Designing a minibinder for a Bradyrhizobium helix-turn-helix regulator

The target, a helix-turn-helix transcriptional regulator from Bradyrhizobium or possibly one domain of it, has the sequence: MQRKSWASEECPMARSVDVIGDWGSLMILRQAFGGTTRFDDFQKELEISRNLLTARLKKLVVCGILERRPIAEEARRHEYVLTEMGEDLFATIIALRQWGDRWLFRPDPPPIRMLDGIDGSELEPIKVRSSRGREIKLADFRLRRRATGKQKARADNL

The starting binder, 88 residues long, is: MLEPKVVRSFEEFEEFLRSGNPNVVVEFELEGFIITFDPETKEVIIRNAETGEHVASTKYSKHQLRVLKRLFEEALEEGNEAVVVPKQ

This is the structural model for those sequences.
Amino acid sequence: MQRKSWASEECPMARSVDVIGDWGSLMILRQAFGGTTRFDDFQKELEISRNLLTARLKKLVVCGILERRPIAEEARRHEYVLTEMGEDLFATIIALRQWGDRWLFRPDPPPIRMLDGIDGSELEPIKVRSSRGREIKLADFRLRRRATGKQKARADNL
Amino acid sequence: MLEPKVVRSFEEFEEFLRSGNPNVVVEFELEGFIITFDPETKEVIIRNAETGEHVASTKYSKHQLRVLKRLFEEALEEGNEAVVVPKQ
């Protein structure tokens, strides 16, 4: 199996990267969170070839991140609107942008501010917390494989 | 395969997706992708229709029925058929 990845079948990160882990997909998501829905607006804002934009929008639609909706029946034009699955990427994209703001513009301030649209305040850095509310640092982080469904099902049946 | 069963309505498609059948998958082409749904594992495998290359893997659940319906309907609007085929 050429190009088959073990990680894409069982690894959450690999599956995520397959869906959104390319430049075009990430930039489309950035624009979508800013309210862009029209093909021509995506193309202008991203300065991306029509072919590449078409391919990435189609992928995001079939993956369930965007939904293609007709704008008007006469126009035969479409909007690309975030689904619930797509909206759930908001915190992920903000965390990536905050990392870029911190590290990729030094010593200058980042050129674009991310604000609360209601009161104009800056966004706090996104932090990782346990289910008990404790902030988790890298040194505290641990991965463990979940017990198989077979073991869980038998335990539940007892 | 030699005798693929055509799925003709979203209601049939949904019934298949809920069935848990371990021996078959349902798939259709949409936008140059082949989208394959496995009712046993709930996996969704997306491949390039021209090359067969893997594009993405995800899962489906009842919370996504509206999106699944839209995808199924768009495939039919393109003139494609959803077919039940044996698992490889």
């Amino acid at each position: 199996m050429q190009r088959k990845s073990w990680a894409s079948e069982e690894c959450p990160m690999a599956r995520s990267v397959d869906v959104i882990g390319d430049w075009g997909s990430l930039m489309i998501l950035r624009q979508a969170f800013g309210g862009t829905t029209r093909f021509d607006d995506f193309q202008k804002e991203l300065e991306i070839s029509r072919n590449l934009l078409t391919a990435r929008l189609k992928k995001l639609v079939v993956c369930g991140i965007l939904e293609r909706r007709p704008i008007a029946e006469e126009a035969r034009r479409h909007e690309y609107v975030l689904t619930e699955m797509g909206e759930d990427l908001f915190a992920t994209i903000i965390a990536l942008r905050q990392w870029g703001d911190r590290w990729l513009f030094r010593p200058d301030p980042p050129p674009i501010r991310m604000l609360d649209g209601i009161d104009g305040s800056e966004l706090e850095p996104i932090k990782v917390r346990s289910s008990r509310g404790r902030e988790i640092k890298l040194a505290d982080f641990r991965l463990r494989r979940r017990a198989t469904g077979k073991q869980k099902a038998r335990a539940d049946n007892l | 395969m030699l005798e693929p069963k055509v799925v003709r309505s979203f209601e049939e498609f949904e019934e298949f997706l809920r069935s848990g059948n371990p021996n078959v998958v349902v798939e259709f082409e949409l936008e140059g992708f082949i989208i394959t749904f496995d009712p046993e594992t709930k996996e969704v495998i997306i491949r390039n229709a021209e090359t067969g290359e893997h594009v993405a893997s995800t899962k489906y659940s009842k919370h996504q029925l509206r999106v699944l319906k839209r995808l199924f309907e768009e495939a039919l609007e393109e003139g494609n058929e959803a077919v039940v085929v044996p698992k490889q």

The target's site includes hydrophobic V61, V62 and C63 on a helix, along with charged R15, D18, K58 and K59 on helices and E67 and R68 on a strand. The binder rests L30, F33, I35 and I46 against target V62 and offers charged side chains to the surrounding residues. All structures and binding changes here come from computation, and none has been checked by experiment. Each variant is made from, and compared with, the best design so far, called the template.

What does L71V do in the binder's second helix? It is predicted to diminish binding sharply. L71 packs against target V61, whereas the valine variant has no reliably modelled placement on the target. The shorter side chain may leave a gap in this template. The starting design is kept.

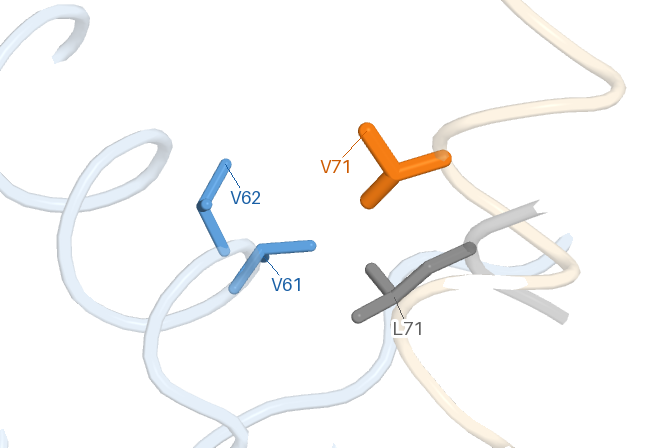
Binder L71V beside target V61 and V62, with the old side chain gray, the new one orange and target residues blue. Each close-up shows one of several predicted models, with close polar atoms joined by dashes; the text counts only contacts that most of the models share.

How does the binder fare with V55N and L71F together? Predicted binding falls steeply, and the pair is dropped. V55, on the fourth strand, lies against target K59, and L71 against target V61. One replacement adds polarity and the other bulk, but the resulting complex is too uncertain to show which matters.

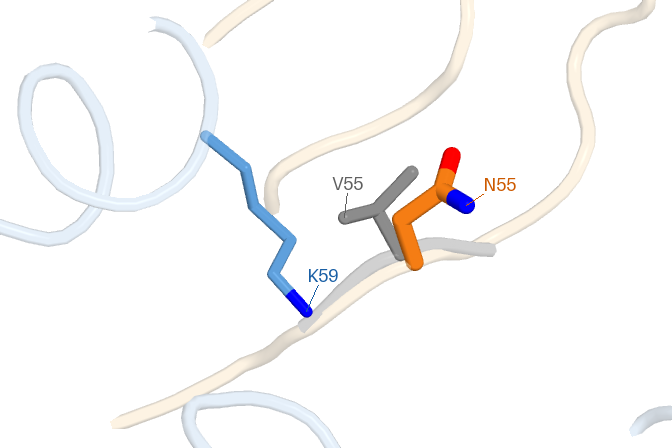
Binder V55N near target K59, with the variant laid onto the template's pose.

What follows from L30F with E31Q? Together they are predicted to diminish binding greatly. In the template, first-strand L30 touches target V62, and loop residue E31 forms salt bridges with target K58 and R68. The variant, with a larger ring and one less charge, finds no convincing position. Neither replacement can be blamed individually, and neither is kept.

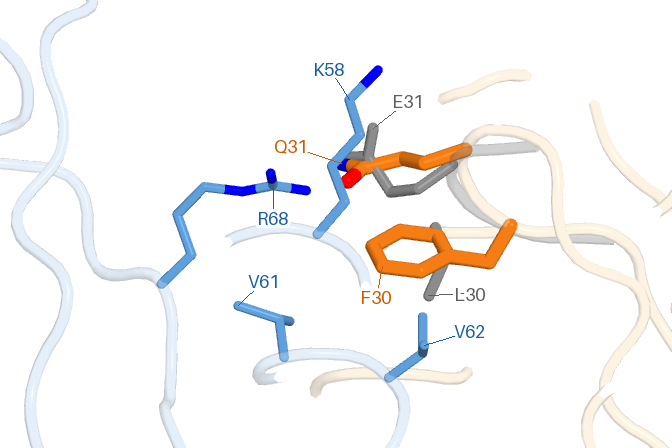
Binder L30F and E31Q, laid onto the template's pose, with target K58, V61, V62 and R68.

What is the effect of E74Y in the second helix? This replacement is predicted to diminish binding, and the template stays. E74 pairs with target R68, a charge interaction tyrosine cannot supply. Losing it is a plausible cause, although the variant's contacts cannot be read with confidence.

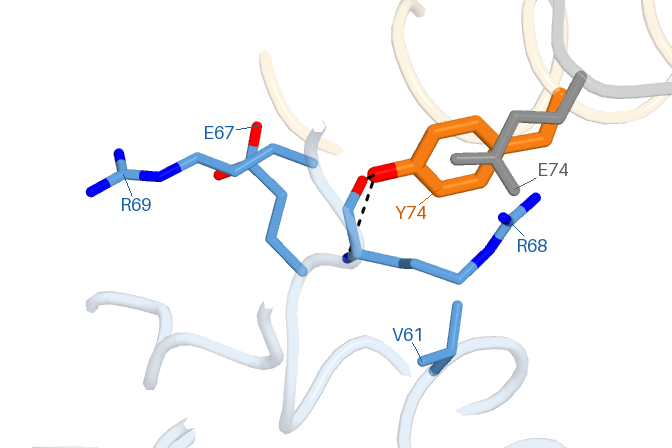
Binder E74Y with target V61, E67, R68 and R69.

What about L71F alone? Predicted binding drops heavily, with no dependable binding arrangement, so it is set aside. The ring may fit poorly where leucine meets target V61, and since valine also fares badly, this template seems sensitive to shape here. L71F could by itself account for the earlier loss with V55N, leaving that replacement's effect unknown.

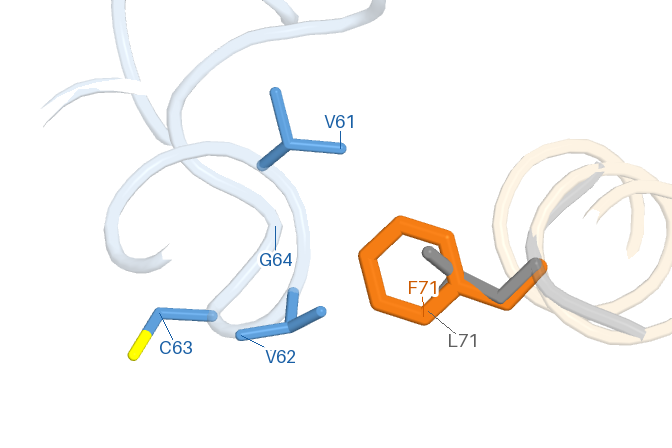
Binder L71F, laid onto the template's pose, near target V61, V62, C63 and G64.

How do E31R and R70A act in combination? They are predicted to diminish binding severely and are discarded. E31R puts a positive charge beside target K58 and R68, while R70A removes the second helix's salt bridge to target E67. Repulsion and lost attraction are both possible, but no trustworthy complex emerges to distinguish them.

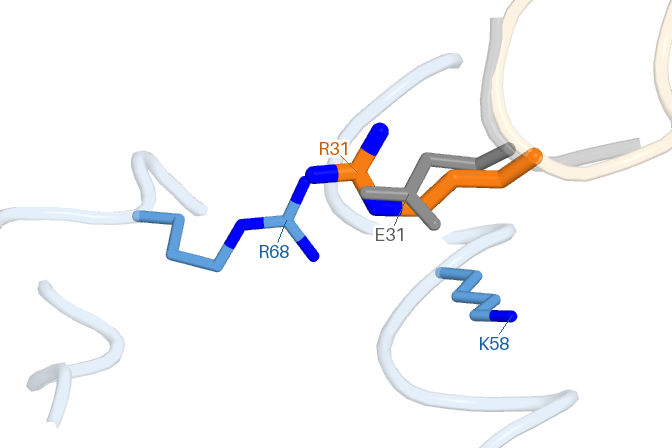
Binder E31R, laid onto the template's pose, facing target K58 and R68.

What happens with E31G? Predicted binding is essentially unchanged, and the template retains E31. Glycine only grazes target K58, and both salt bridges are gone. They therefore seem dispensable, which suggests that the earlier losses involving position 31 come from the incoming side chains or the accompanying replacements.

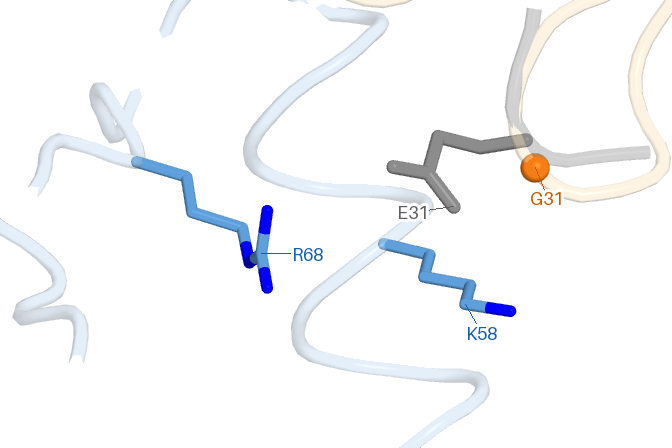
Binder E31G with target K58 and R68.

Where do F33Y and E43Y lead? The result is a large predicted loss of binding, and the template stands. F33, on the second strand, packs against target K58, K59 and V62, while third-strand E43 forms a salt bridge with target R15. An added hydroxyl might suit the nonpolar contact poorly, but the variant's placement is unresolved and the two effects cannot be separated.

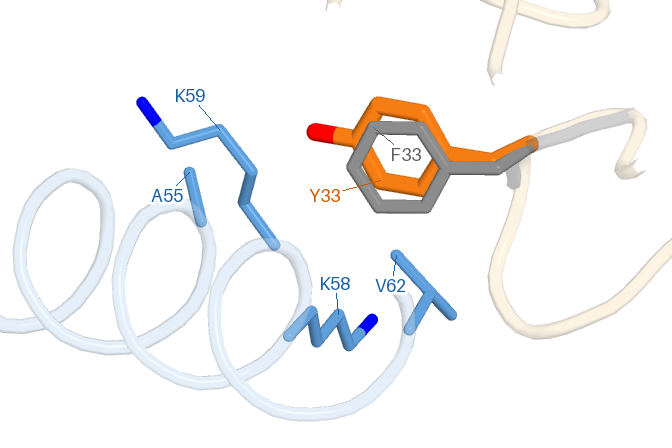
Binder F33Y, laid onto the template's pose, among target A55, K58, K59 and V62.

What comes of combining E31I, F33V and A56L? The trio is predicted to diminish binding strongly and goes no further. It puts a hydrophobe by target K58 and R68, removes the ring covering target V62, and enlarges a fourth-strand residue that only brushes target D18, V19 and C63. Without a credible complex, any of these could be responsible.

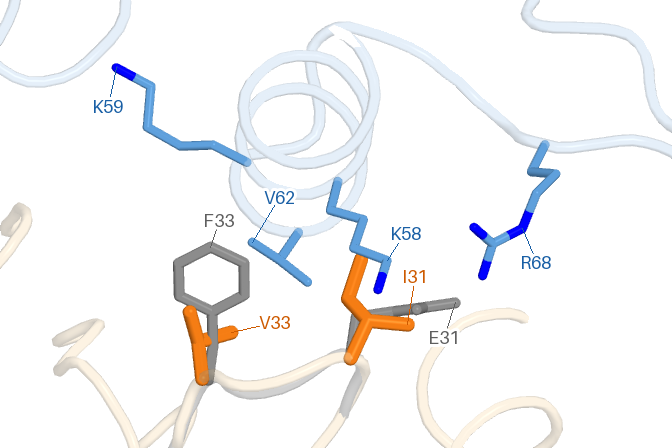
Binder E31I and F33V, laid onto the template's pose, with target K58, K59, V62 and R68.

And what of E31K, F33L and R66L? Binding is predicted to be far weaker, so the template is unchanged. K31 brings positive charge toward target K58 and R68, and L33 lacks phenylalanine's broad face. In the second helix, R66L removes both a salt bridge to target E67 and an unfavorable approach to target R69. The new contacts are too uncertain to single out a cause.

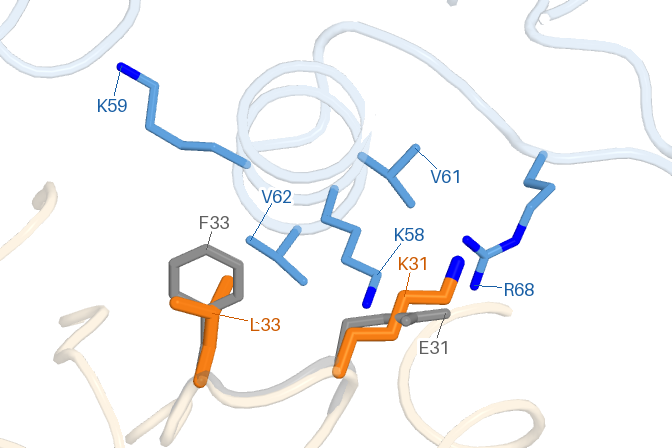
Binder E31K and F33L, laid onto the template's pose, with target K58, K59, V61, V62 and R68.

What do L30M, S57H and T58L do together? They are predicted to boost binding, and this variant becomes the template. On the fourth strand, S57 hardly reaches target R15, but H57 packs against target E9 and R15 and hydrogen-bonds to the arginine. T58 only skims target R15 and M85, whereas L58 settles against target C63, a suitable nonpolar partner. M30 has less contact with target V62 than leucine had. The binder also shifts, and its R66 no longer sits close to target R69. Fuller strand contact and reduced repulsion may both help, though no single replacement can take the credit.

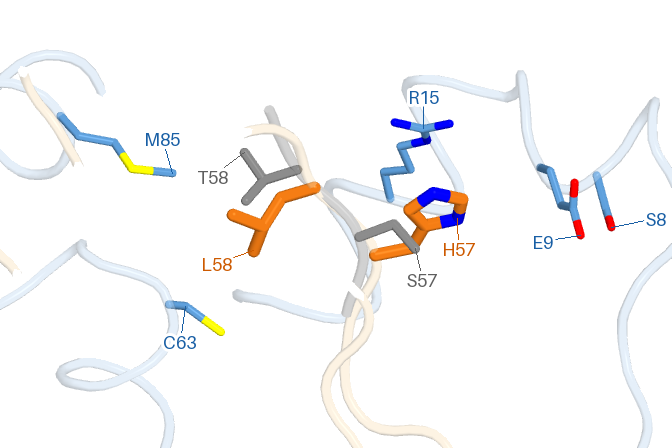
Binder S57H and T58L with target S8, E9, R15, C63 and M85.

How does this template respond to E43D with V67A? The pair is predicted to boost binding and is carried forward. D43 gives up the salt bridge to target R15 and makes no lasting target contact. In the second helix, V67 packs against target T83, while A67 only lightly touches target E67 and T83. These thinner contacts do not explain the gain.

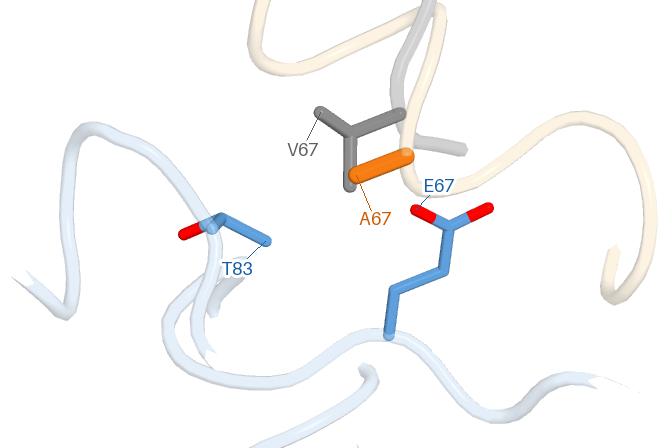
Binder V67A near target E67 and T83.

What results from E31R, I35A and L71I? Predicted binding falls a long way, and none is adopted. E31 in this template touches target K58 and V62 and pairs with target R68, so arginine could be repelled. I35A trims second-strand packing on target V62, and L71I reshapes the contact with target V61. The modelled placement is unreliable, leaving their shares unknown.

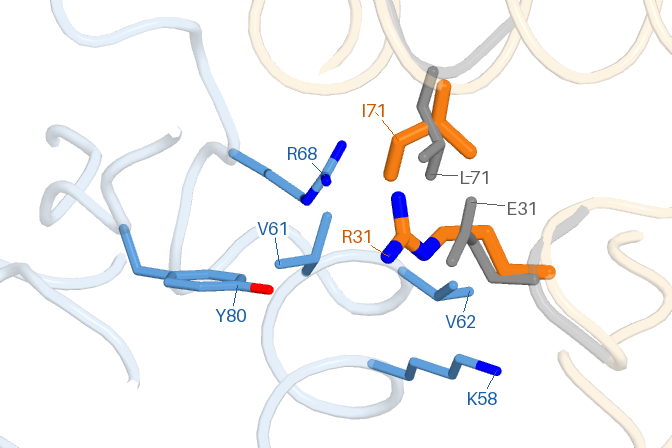
Binder E31R and L71I with target K58, V61, V62, R68 and Y80.

What does H57Q do? Predicted binding stays about level, and H57 remains. Glutamine packs against target R15 as histidine does, suggesting that the ring is not essential. Elsewhere, binder Y60 and Q64 gain hydrogen bonds to the backbone of target V62 and G64, respectively, and binder A67 packs against target E67, with no clear net benefit.

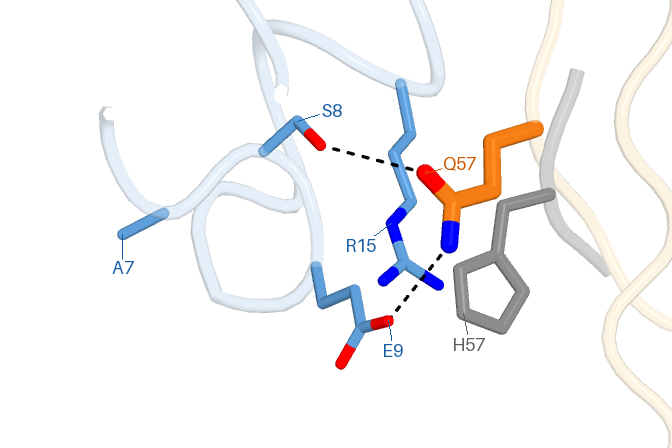
Binder H57Q with target A7, S8, E9 and R15.

How does L71V fare in the current template? Here it is predicted to boost binding, and it is kept. Leucine's packing on target V61 gives way to slight contact with target V61 and R68, while binder A67 now packs against target E67. With the binder shifted and position 67 smaller, valine may let the helix sit closer. The same replacement is strongly unfavorable in the starting design, so its value evidently depends on its surroundings.

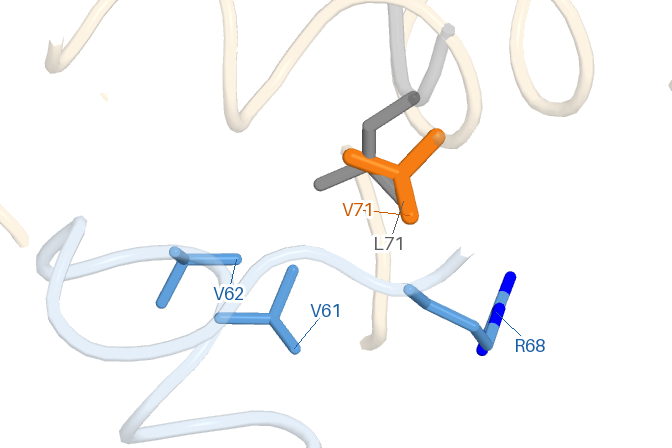
Binder L71V near target V61, V62 and R68.

What is the effect of R70N? It is predicted to boost binding and joins the template. R70 by now packs against target P70 rather than pairing with target E67. Asparagine instead hydrogen-bonds to the backbone of target R68, and binder V71 packs against that residue. A short amide appears well suited to reaching the backbone of this target strand.

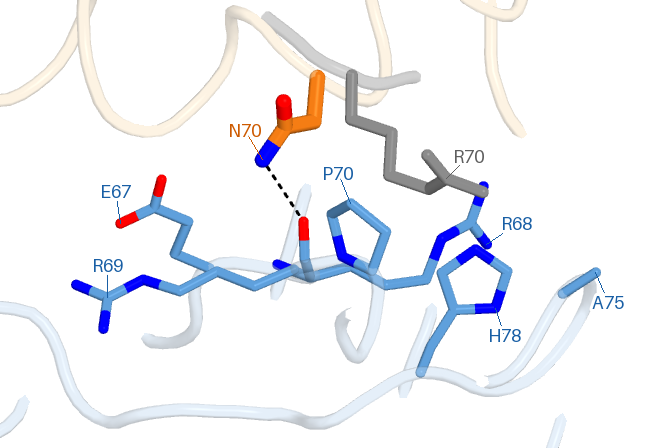
Binder R70N with target E67, R68, R69, P70, A75 and H78.

The best design overall carries L30M, E43D, S57H, T58L, V67A, R70N and L71V. It has a confidently modelled interface and is predicted to bind far better than the start. Its sequence is: MLEPKVVRSFEEFEEFLRSGNPNVVVEFEMEGFIITFDPETKDVIIRNAETGEHVAHLKYSKHQLRALKNVFEEALEEGNEAVVVPKQ

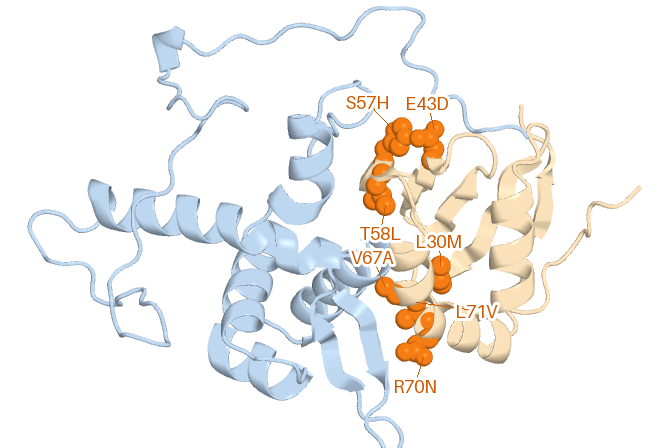
The whole final complex, with the target pale blue, the binder pale orange and side chains that differ from the start as orange spheres.

For this target, the predictions favor hydrophobic cover over its V62 and C63, supplied by binder F33, I35, I46, L58 and L68. Binder V55 rests on target K59, H54 hydrogen-bonds to target D18, and histidine or glutamine at binder position 57 suits target R15. In the shifted arrangement, the binder's second helix does best with compact A67, N70 and V71 along target E67, R68 and V61, plus acidic E74 to pair with target R68.

The predictions argue against tyrosine at binder position 74 and, at least in the starting arrangement, phenylalanine at 71. Positive charge at binder position 31, replacing F33 and shrinking I35 also look risky, though these appear only in combinations. Salt bridges from binder positions 31 and 43 seem optional, and the best size at 71 depends on the rest of the design.